Biochemist: The target is the transcription factor Pcc1, from Mortierellaceae: MAAATTATTTSALSERLTLQIPFPSARLAKIAADVLDVDKDLKPEVSQRLISTQDNILTLDFQTTTLKLLRTVVNSSMEMIQMVVNTMGTFDTEAEA

The starting nanobody, numbered sequentially along its chain, is: QVQLQESGGGLVQAGGSLRLSCAVSGIIFSRNPMYWYRQAPGKQRELVAIINKGGFAAYADSAKGRFTISRDNTKNTVYLQMDNLKPEDTAVYYCNAMSGDPDYWGQGTQVTVSS

Modelled complex:
């Protein structure tokens, strides 16, 4: 008997959200990604955040076990992005589209 | 105690638009992120959009490009503008504004999109 079929797996991370955030430049998107990467996941079996950039777009992919945890990690990430944008002074009056 | 009152739902033809509102009391609105969720029959409640206290917004894939979340801190109200509606957007829509308490959900507002 083969015990190769272990893929009963991933329903535990059932809450998902993907965010795509445009920045004025690829450099700024990368800076934001680096700042967020400092805030690493504590327990990957209950929360995962994948951070990537593509040109000027920062992409965050969240997966968590509960909606409450999803809200927490998403909000924390958004607060940190807001701080990065404010610090760079590129967040003028036209960011809300 | 936290009170959330959703409104603005209704029946609309595919391709149409609706604007949902959620009046919030019992918390300091300007210091809290606001969320819109939806729940279709037989499905799990899912996050649609979030707006943080500073006005920065983010969207689930199903909503991007078609929905816009906004807030008015002078009216303690969060909005969801929904454009180019599709039948799969049919659901009860809920707002949420948690400040560390147990989750409170209002009655929601029904959105029905006919083909």
């Amino acid at each position: 008997m083969a015990a190769a079929t272990t893929a009963t797996t991933t329903s535990a991370l059932s809450e998902r959200l993907t965010l795509q955030i445009p920045f004025p430049s690829a450099r700024l998107a990368k800076i934001a990604a680096d700042v967020l990467d400092v805030d690493k996941d504590l327990k990957p079996e209950v929360s995962q955040r994948l951070i990537s950039t593509q040109d000027n777009i920062l992409t965050l992919d969240f997966q968590t076990t509960t909606l409450k945890l999803l809200r927490t990690v998403v909000n924390s990430s958004m607060e940190m992005i807001q701080m990065v944008v404010n610090t760079m002074g590129t967040f003028d009056t036209e960011a809300e589209a | 105690q936290v009170q959330l009152q959703e409104s603005g739902g209704g029946l609309v033809q595919a391709g149409g638009s609706l604007r949902l509102s959620c009046a919030v009391s019992g918390i300091i609105f300007s210091r809290n992120p606001m969320y819109w969720y939806r729940q279709a029959p037989g499905k799990q409640r899912e996050l649609v959009a979030i707006i943080n206290k500073g006005g920065f917004a983010a969207y689930a894939d199903s909503a991007k490009g078609r929905f816009t979340i906004s807030r008015d801190n002078t009216k303690n109200t969060v909005y969801l503008q929904m454009d180019n509606l599709k039948p799969e957007d049919t659901a009860v829509y809920y707002c949420n504004a948690m400040s560390g308490d147990p989750d409170y959900w209002g009655q929601g507002t029904q959105v029905t999109v006919s083909s």

Structural biologist: Every structure here is computed, and the effect of each mutation is inferred from a model's assessment of the interface rather than measured.

Biochemist: What does Y59R do, in the nanobody's CDR2?

Structural biologist: Y59 only grazes T18 and L19 on a target strand. The mutant is predicted to bind worse, and the model cannot place it reliably. Such light contacts explain little, though the tyrosine may help support the nanobody's own structure.

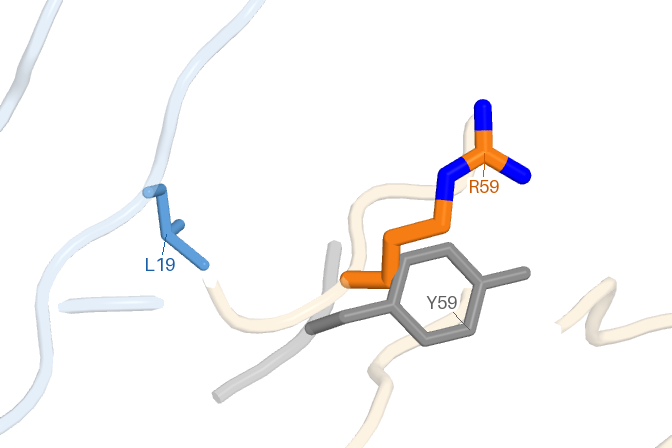
Y59R near target L19, with the old side chain gray, the new one orange and target residues blue. In every panel, a dashed line is a polar contact in that particular model; only those that persist from model to model count as bonds in the text.

Biochemist: And Y59H/D103Q?

Structural biologist: Besides changing that tyrosine, this replaces D103 in CDR3, which forms a salt bridge with R71 on a target helix. Predicted binding is far worse, with no dependable binding mode. Glutamine lacks the charge to pair with arginine, but either mutation could be responsible.

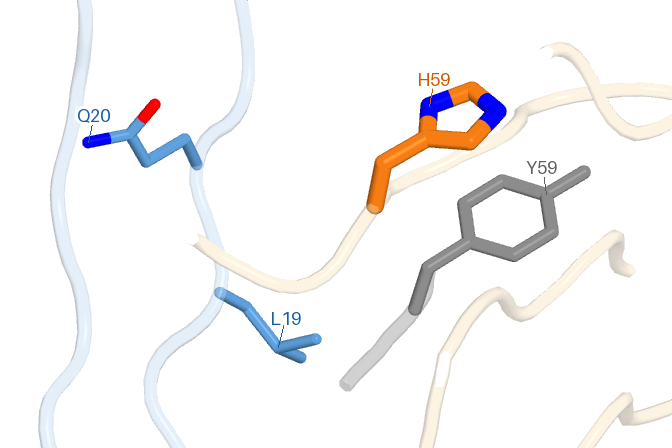
Y59H beside target L19 and Q20.

Biochemist: What about G54S/D103S?

Structural biologist: G54 in CDR2 brushes target Q82, and D103 is again the partner of target R71. By the model, this mutant is much less likely to bind, and its placement is uncertain. Losing the aspartate is the common thread with the previous mutant, although neither isolates it.

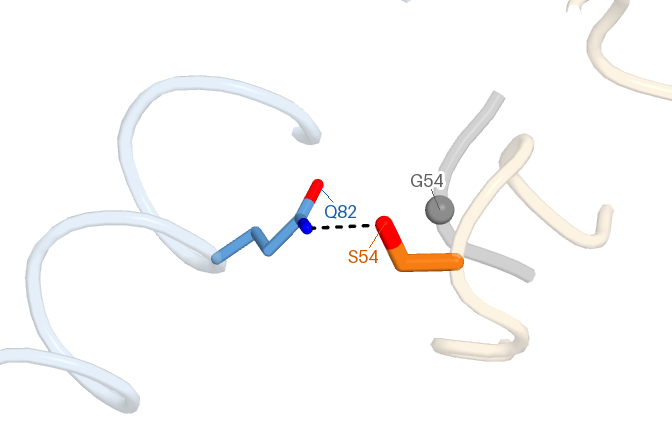
G54S next to target Q82.

Biochemist: How does Y35R/G54L fare?

Structural biologist: Y35 in CDR1 lies against target R71, while G54 sits at the edge of target Q82. The pair is predicted to bind far worse, and no convincing complex emerges. An arginine facing R71 plausibly repels it, though the leucine may contribute too.

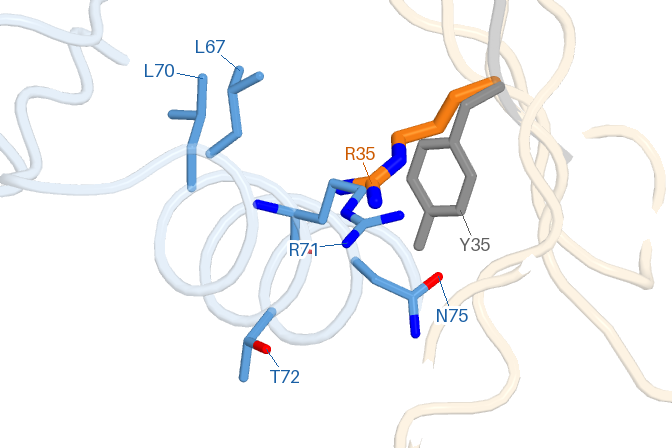
Y35R, overlaid on the earlier pose, with target L67, L70, R71, T72 and N75.

Biochemist: What happens with A58L/M98F?

Structural biologist: A58 in CDR2 contacts target L19 and M78, and M98 in CDR3 just reaches target R71. Predicted binding is essentially unchanged, so the starting design remains the current lead. L58 adds target I21, and F98 rests against target R71 and N75. However, the nanobody's F56 loses I21 and its I50 loses target V74, so the larger side chains seem to trade some contacts for others.

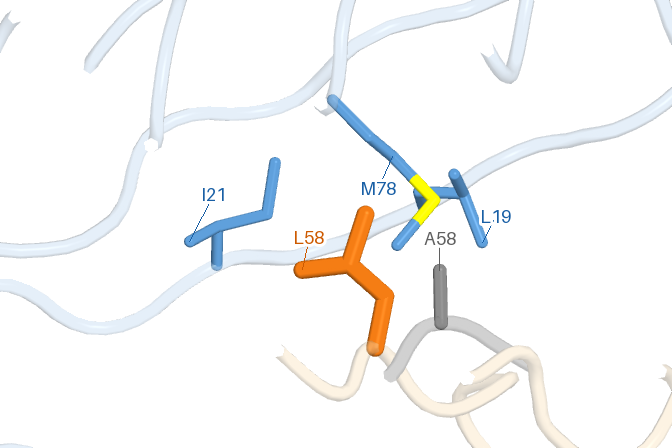
A58L among target L19, I21 and M78.

Biochemist: And Y35S/F56Y?

Structural biologist: Y35 leans on target R71, and F56 in CDR2 sits in a hydrophobic patch formed by target I21, M78 and I81. This mutant is predicted to bind far better and becomes the current lead. Y56 keeps the patch and also reaches target Q82, while S35 makes no lasting contact. The nanobody shifts, bringing its L47 against target L70 and R71 and its N52 against M78. Removing bulk at position 35 may let it settle differently, but the credit belongs to the pair.

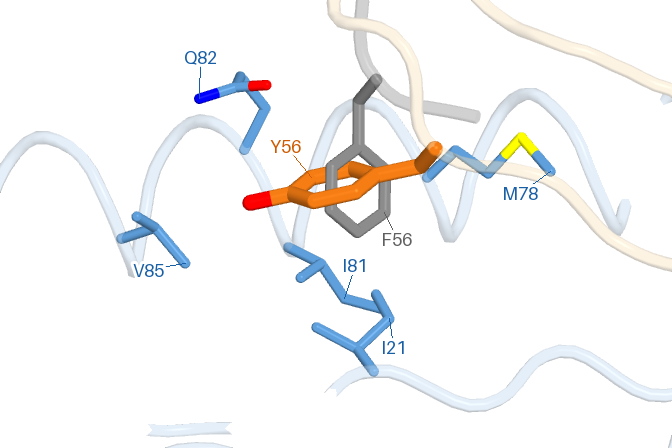
F56Y with target I21, M78, I81, Q82 and V85.

Biochemist: On that background, what does Y59Q do?

Structural biologist: Y59 now makes a backbone-to-backbone hydrogen bond with target T18. With glutamine, the nanobody is far less likely to bind, by the model, and has no well-defined position. Glutamine offers the same backbone atoms, so I infer that the tyrosine side chain helps hold this segment in place against the target strand.

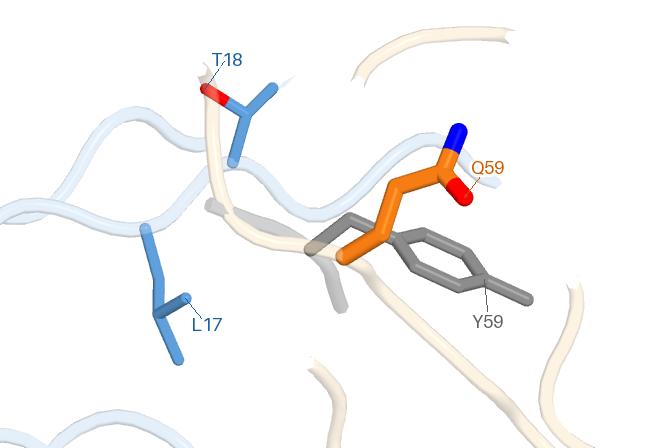
Y59Q, overlaid on the earlier pose, beside target L17 and T18.

Biochemist: What about N52D?

Structural biologist: N52 in CDR2 touches target M78 and hydrogen-bonds to target E79. The prediction is for worse binding. D52 keeps the M78 contact but loses the hydrogen bond. Asparagine can donate a hydrogen bond to glutamate, whereas aspartate normally cannot and brings a like charge, which probably accounts for the drop.

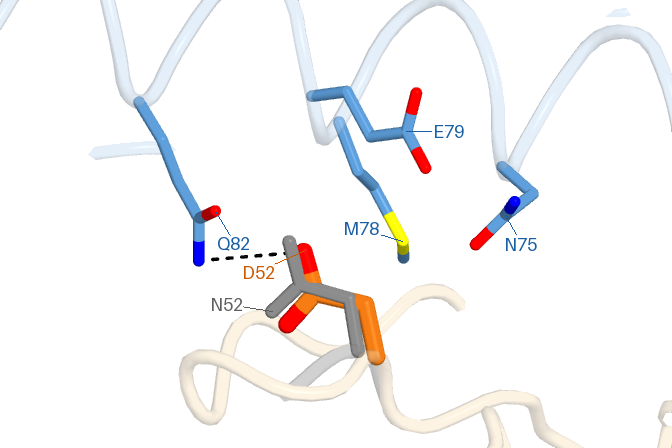
N52D near target N75, M78, E79 and Q82.

Biochemist: How about M98E?

Structural biologist: In the current lead, M98 lies against target R71 and N75. The mutant is predicted to bind worse, even though E98 forms a salt bridge with R71 and a hydrogen bond to N75. The nanobody's L47 loses its contact with R71. The contacts do not really explain the result, but perhaps the new bonds fail to repay the cost of taking a charge out of water here.

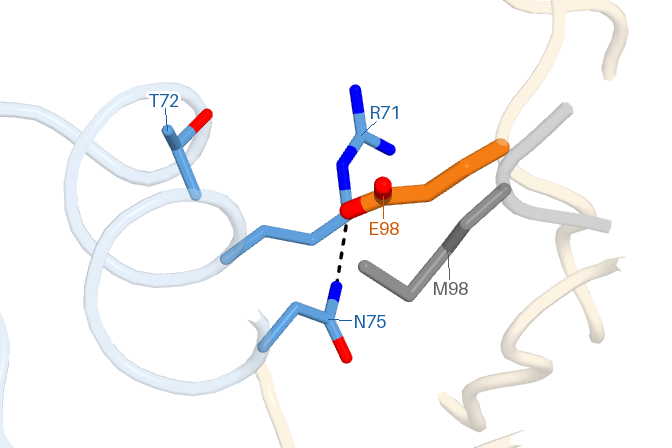
M98E with target R71, T72 and N75.

Biochemist: And G54N?

Structural biologist: G54 has only a glancing contact with target Q82. The model makes this mutant more likely to bind, and it takes over as the current lead. N54 rests against Q82, and the nanobody's Y56 gains a hydrogen bond to that same glutamine, though its M98 loses target N75. Asparagine may steady Q82 while tolerating the backbone angles that glycine often adopts. The earlier serine and leucine came with other mutations, so their own effects are unclear.

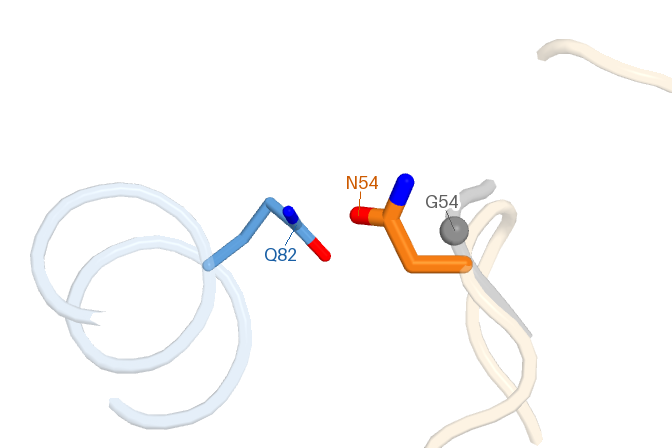
G54N beside target Q82.

Biochemist: What does I50P/Y56M do?

Structural biologist: I50 in CDR2 contacts target R71. Y56 covers target I21, M78, I81 and Q82, hydrogen-bonding to the last. Binding is predicted to be much worse. M56 touches the same residues without the hydrogen bond, and P50 contacts target L17 and M78 instead of R71. The backbone bond from the nanobody's Y59 to target T18 also disappears. Proline may distort the nanobody's strand, and flexible methionine may be a poor substitute for a ring.

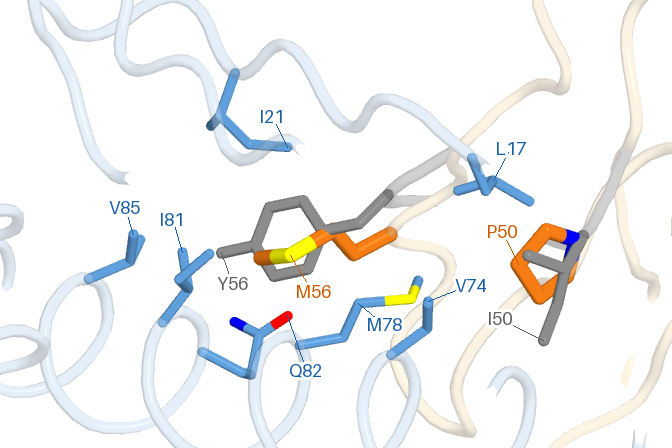
I50P/Y56M with target L17, I21, V74, M78, I81, Q82 and V85.

Biochemist: And I50G/Y56R?

Structural biologist: These replace the same isoleucine at target R71 and tyrosine on the hydrophobic patch. The mutant is far less likely to bind, by the model, which settles on no trustworthy arrangement. Glycine could leave a cavity, and arginine would bring a charge to a largely nonpolar surface.

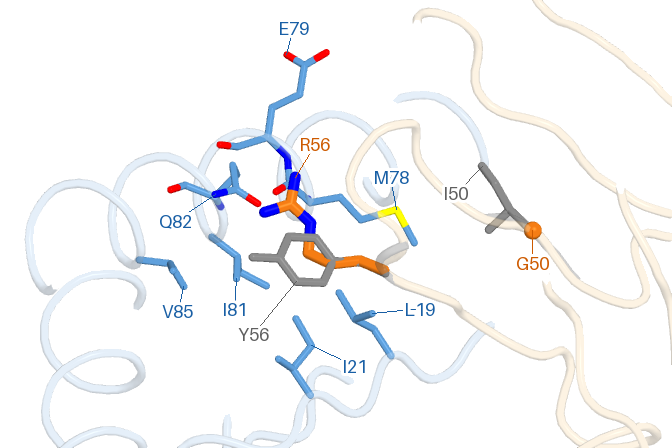
I50G/Y56R, overlaid on the earlier pose, with target L19, I21, M78, E79, I81, Q82 and V85.

Biochemist: What happens with S35E/P102V?

Structural biologist: Neither S35 nor P102, in CDR3, touches the target consistently. The mutant is predicted to bind better and is now the current lead. E35 lies along target R71 and forms a salt bridge with it, while V102 still makes no persistent contact. The glutamate is the likelier cause, which fits the poor prediction for the mutant with arginine here, but an indirect effect of the valine cannot be excluded. Given M98E, where an acid sits around R71 seems to matter.

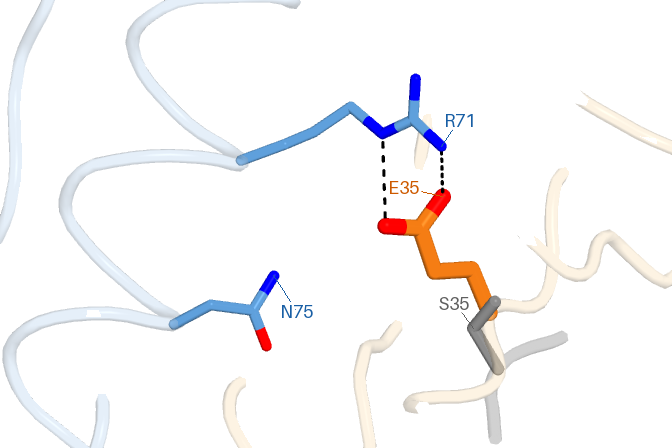
S35E with target R71 and N75.

Biochemist: How does Y56F/Y59W compare?

Structural biologist: Y56 occupies the patch and hydrogen-bonds to target Q82, and the backbone of Y59 bonds to target T18. Predicted binding gets worse. F56 keeps the packing but has no hydroxyl for Q82. W59 preserves the backbone bond, yet the nanobody's K64 loses its hold on T18, and its I50 loses target R71. The missing hydroxyl, the larger ring or both could be at fault.

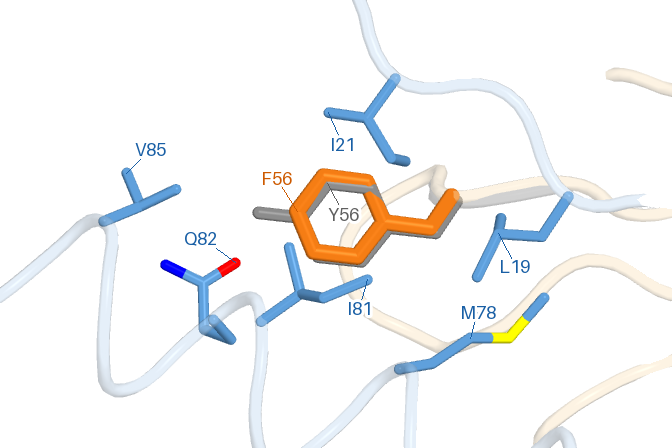
Y56F with target L19, I21, M78, I81, Q82 and V85.

Biochemist: What about I50W/Y56V?

Structural biologist: I50 now touches both target L17 and R71, and Y56 spans the patch out to target Q82. This pair is predicted to bind much worse, and the model is unsure where the nanobody goes. Tryptophan may crowd the interface, while valine is probably too short to cover the patch.

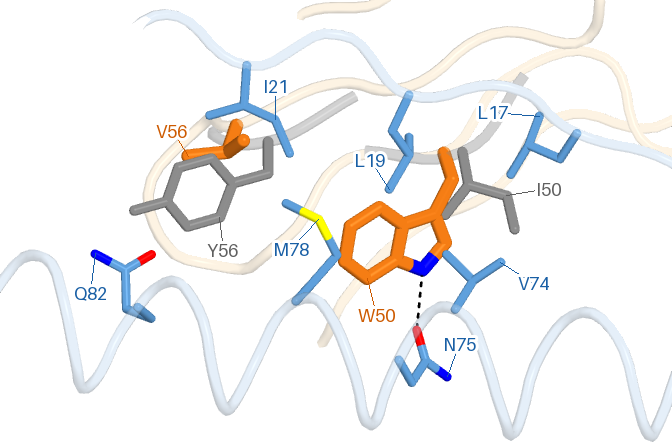
I50W/Y56V with target L17, L19, I21, V74, N75, M78 and Q82.

Biochemist: And I50Y/Y56K?

Structural biologist: Again, I50 contacts target L17 and R71, and Y56 fills the patch. By the model, binding is far less likely, and no reliable docking is found. Tyrosine may be too bulky at position 50, and lysine puts a charge where a ring lay. Because position 50 always changes together with 56, their effects cannot be separated.

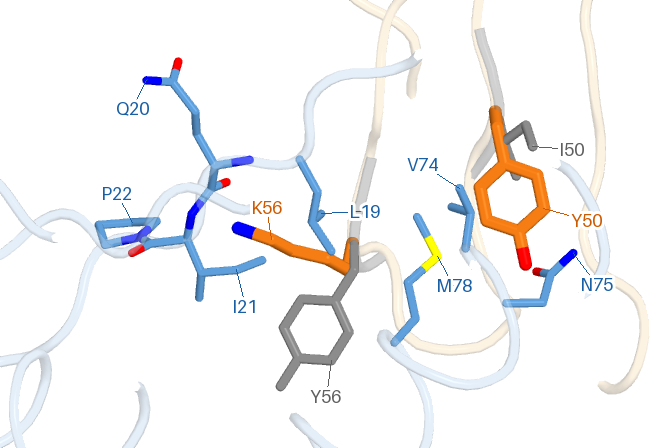
I50Y/Y56K, overlaid on the earlier pose, with target L19, Q20, I21, P22, V74, N75 and M78.

Biochemist: Which design comes out best overall?

Structural biologist: The one carrying Y35E/G54N/F56Y/P102V. It is predicted to bind far better than the starting nanobody, with a confidently modelled interface.

Its sequence is: QVQLQESGGGLVQAGGSLRLSCAVSGIIFSRNPMEWYRQAPGKQRELVAIINKNGYAAYADSAKGRFTISRDNTKNTVYLQMDNLKPEDTAVYYCNAMSGDVDYWGQGTQVTVSS

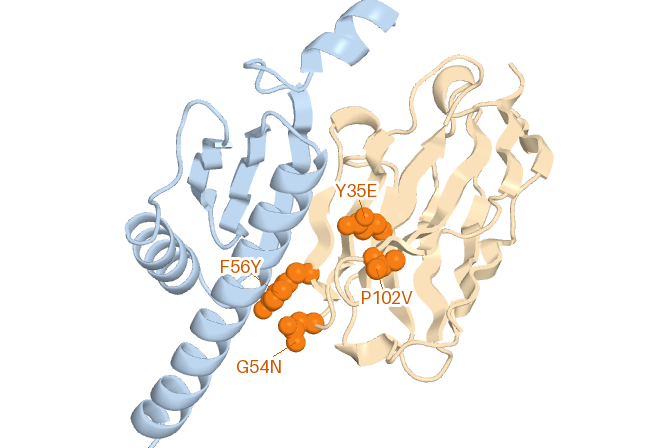
The whole final complex, with the target pale blue, the nanobody pale orange and the side chains that differ from the start as orange spheres.

Biochemist: So what does this target want from a binder?

Structural biologist: The predictions favor surrounding target R71 with a mixture of side chains. The nanobody's E35 and D103 supply salt bridges, Y37 and N96 supply hydrogen bonds, and I50 and M98 supply nonpolar contact. For the patch at target I21, M78 and I81, they favor an aromatic residue at position 56, preferably tyrosine, whose hydroxyl can bond to target Q82, with asparagine at 54 alongside.

On the target strand, the modelled interface has the nanobody's L47, I50 and A58 against L17, its Y59 backbone and K64 bonding to T18, and its D61 paired with R16. Tyrosine is the favored residue at 59, since every mutant replacing it is predicted to bind worse.

The predictions argue against acids at 52, near target E79, and at 98. From paired mutations, and so less certainly, they also disfavor arginine at 35, removing the charge at 103, charged or nonaromatic residues at 56, and replacing the medium-sized hydrophobic I50 with glycine, proline or a large ring.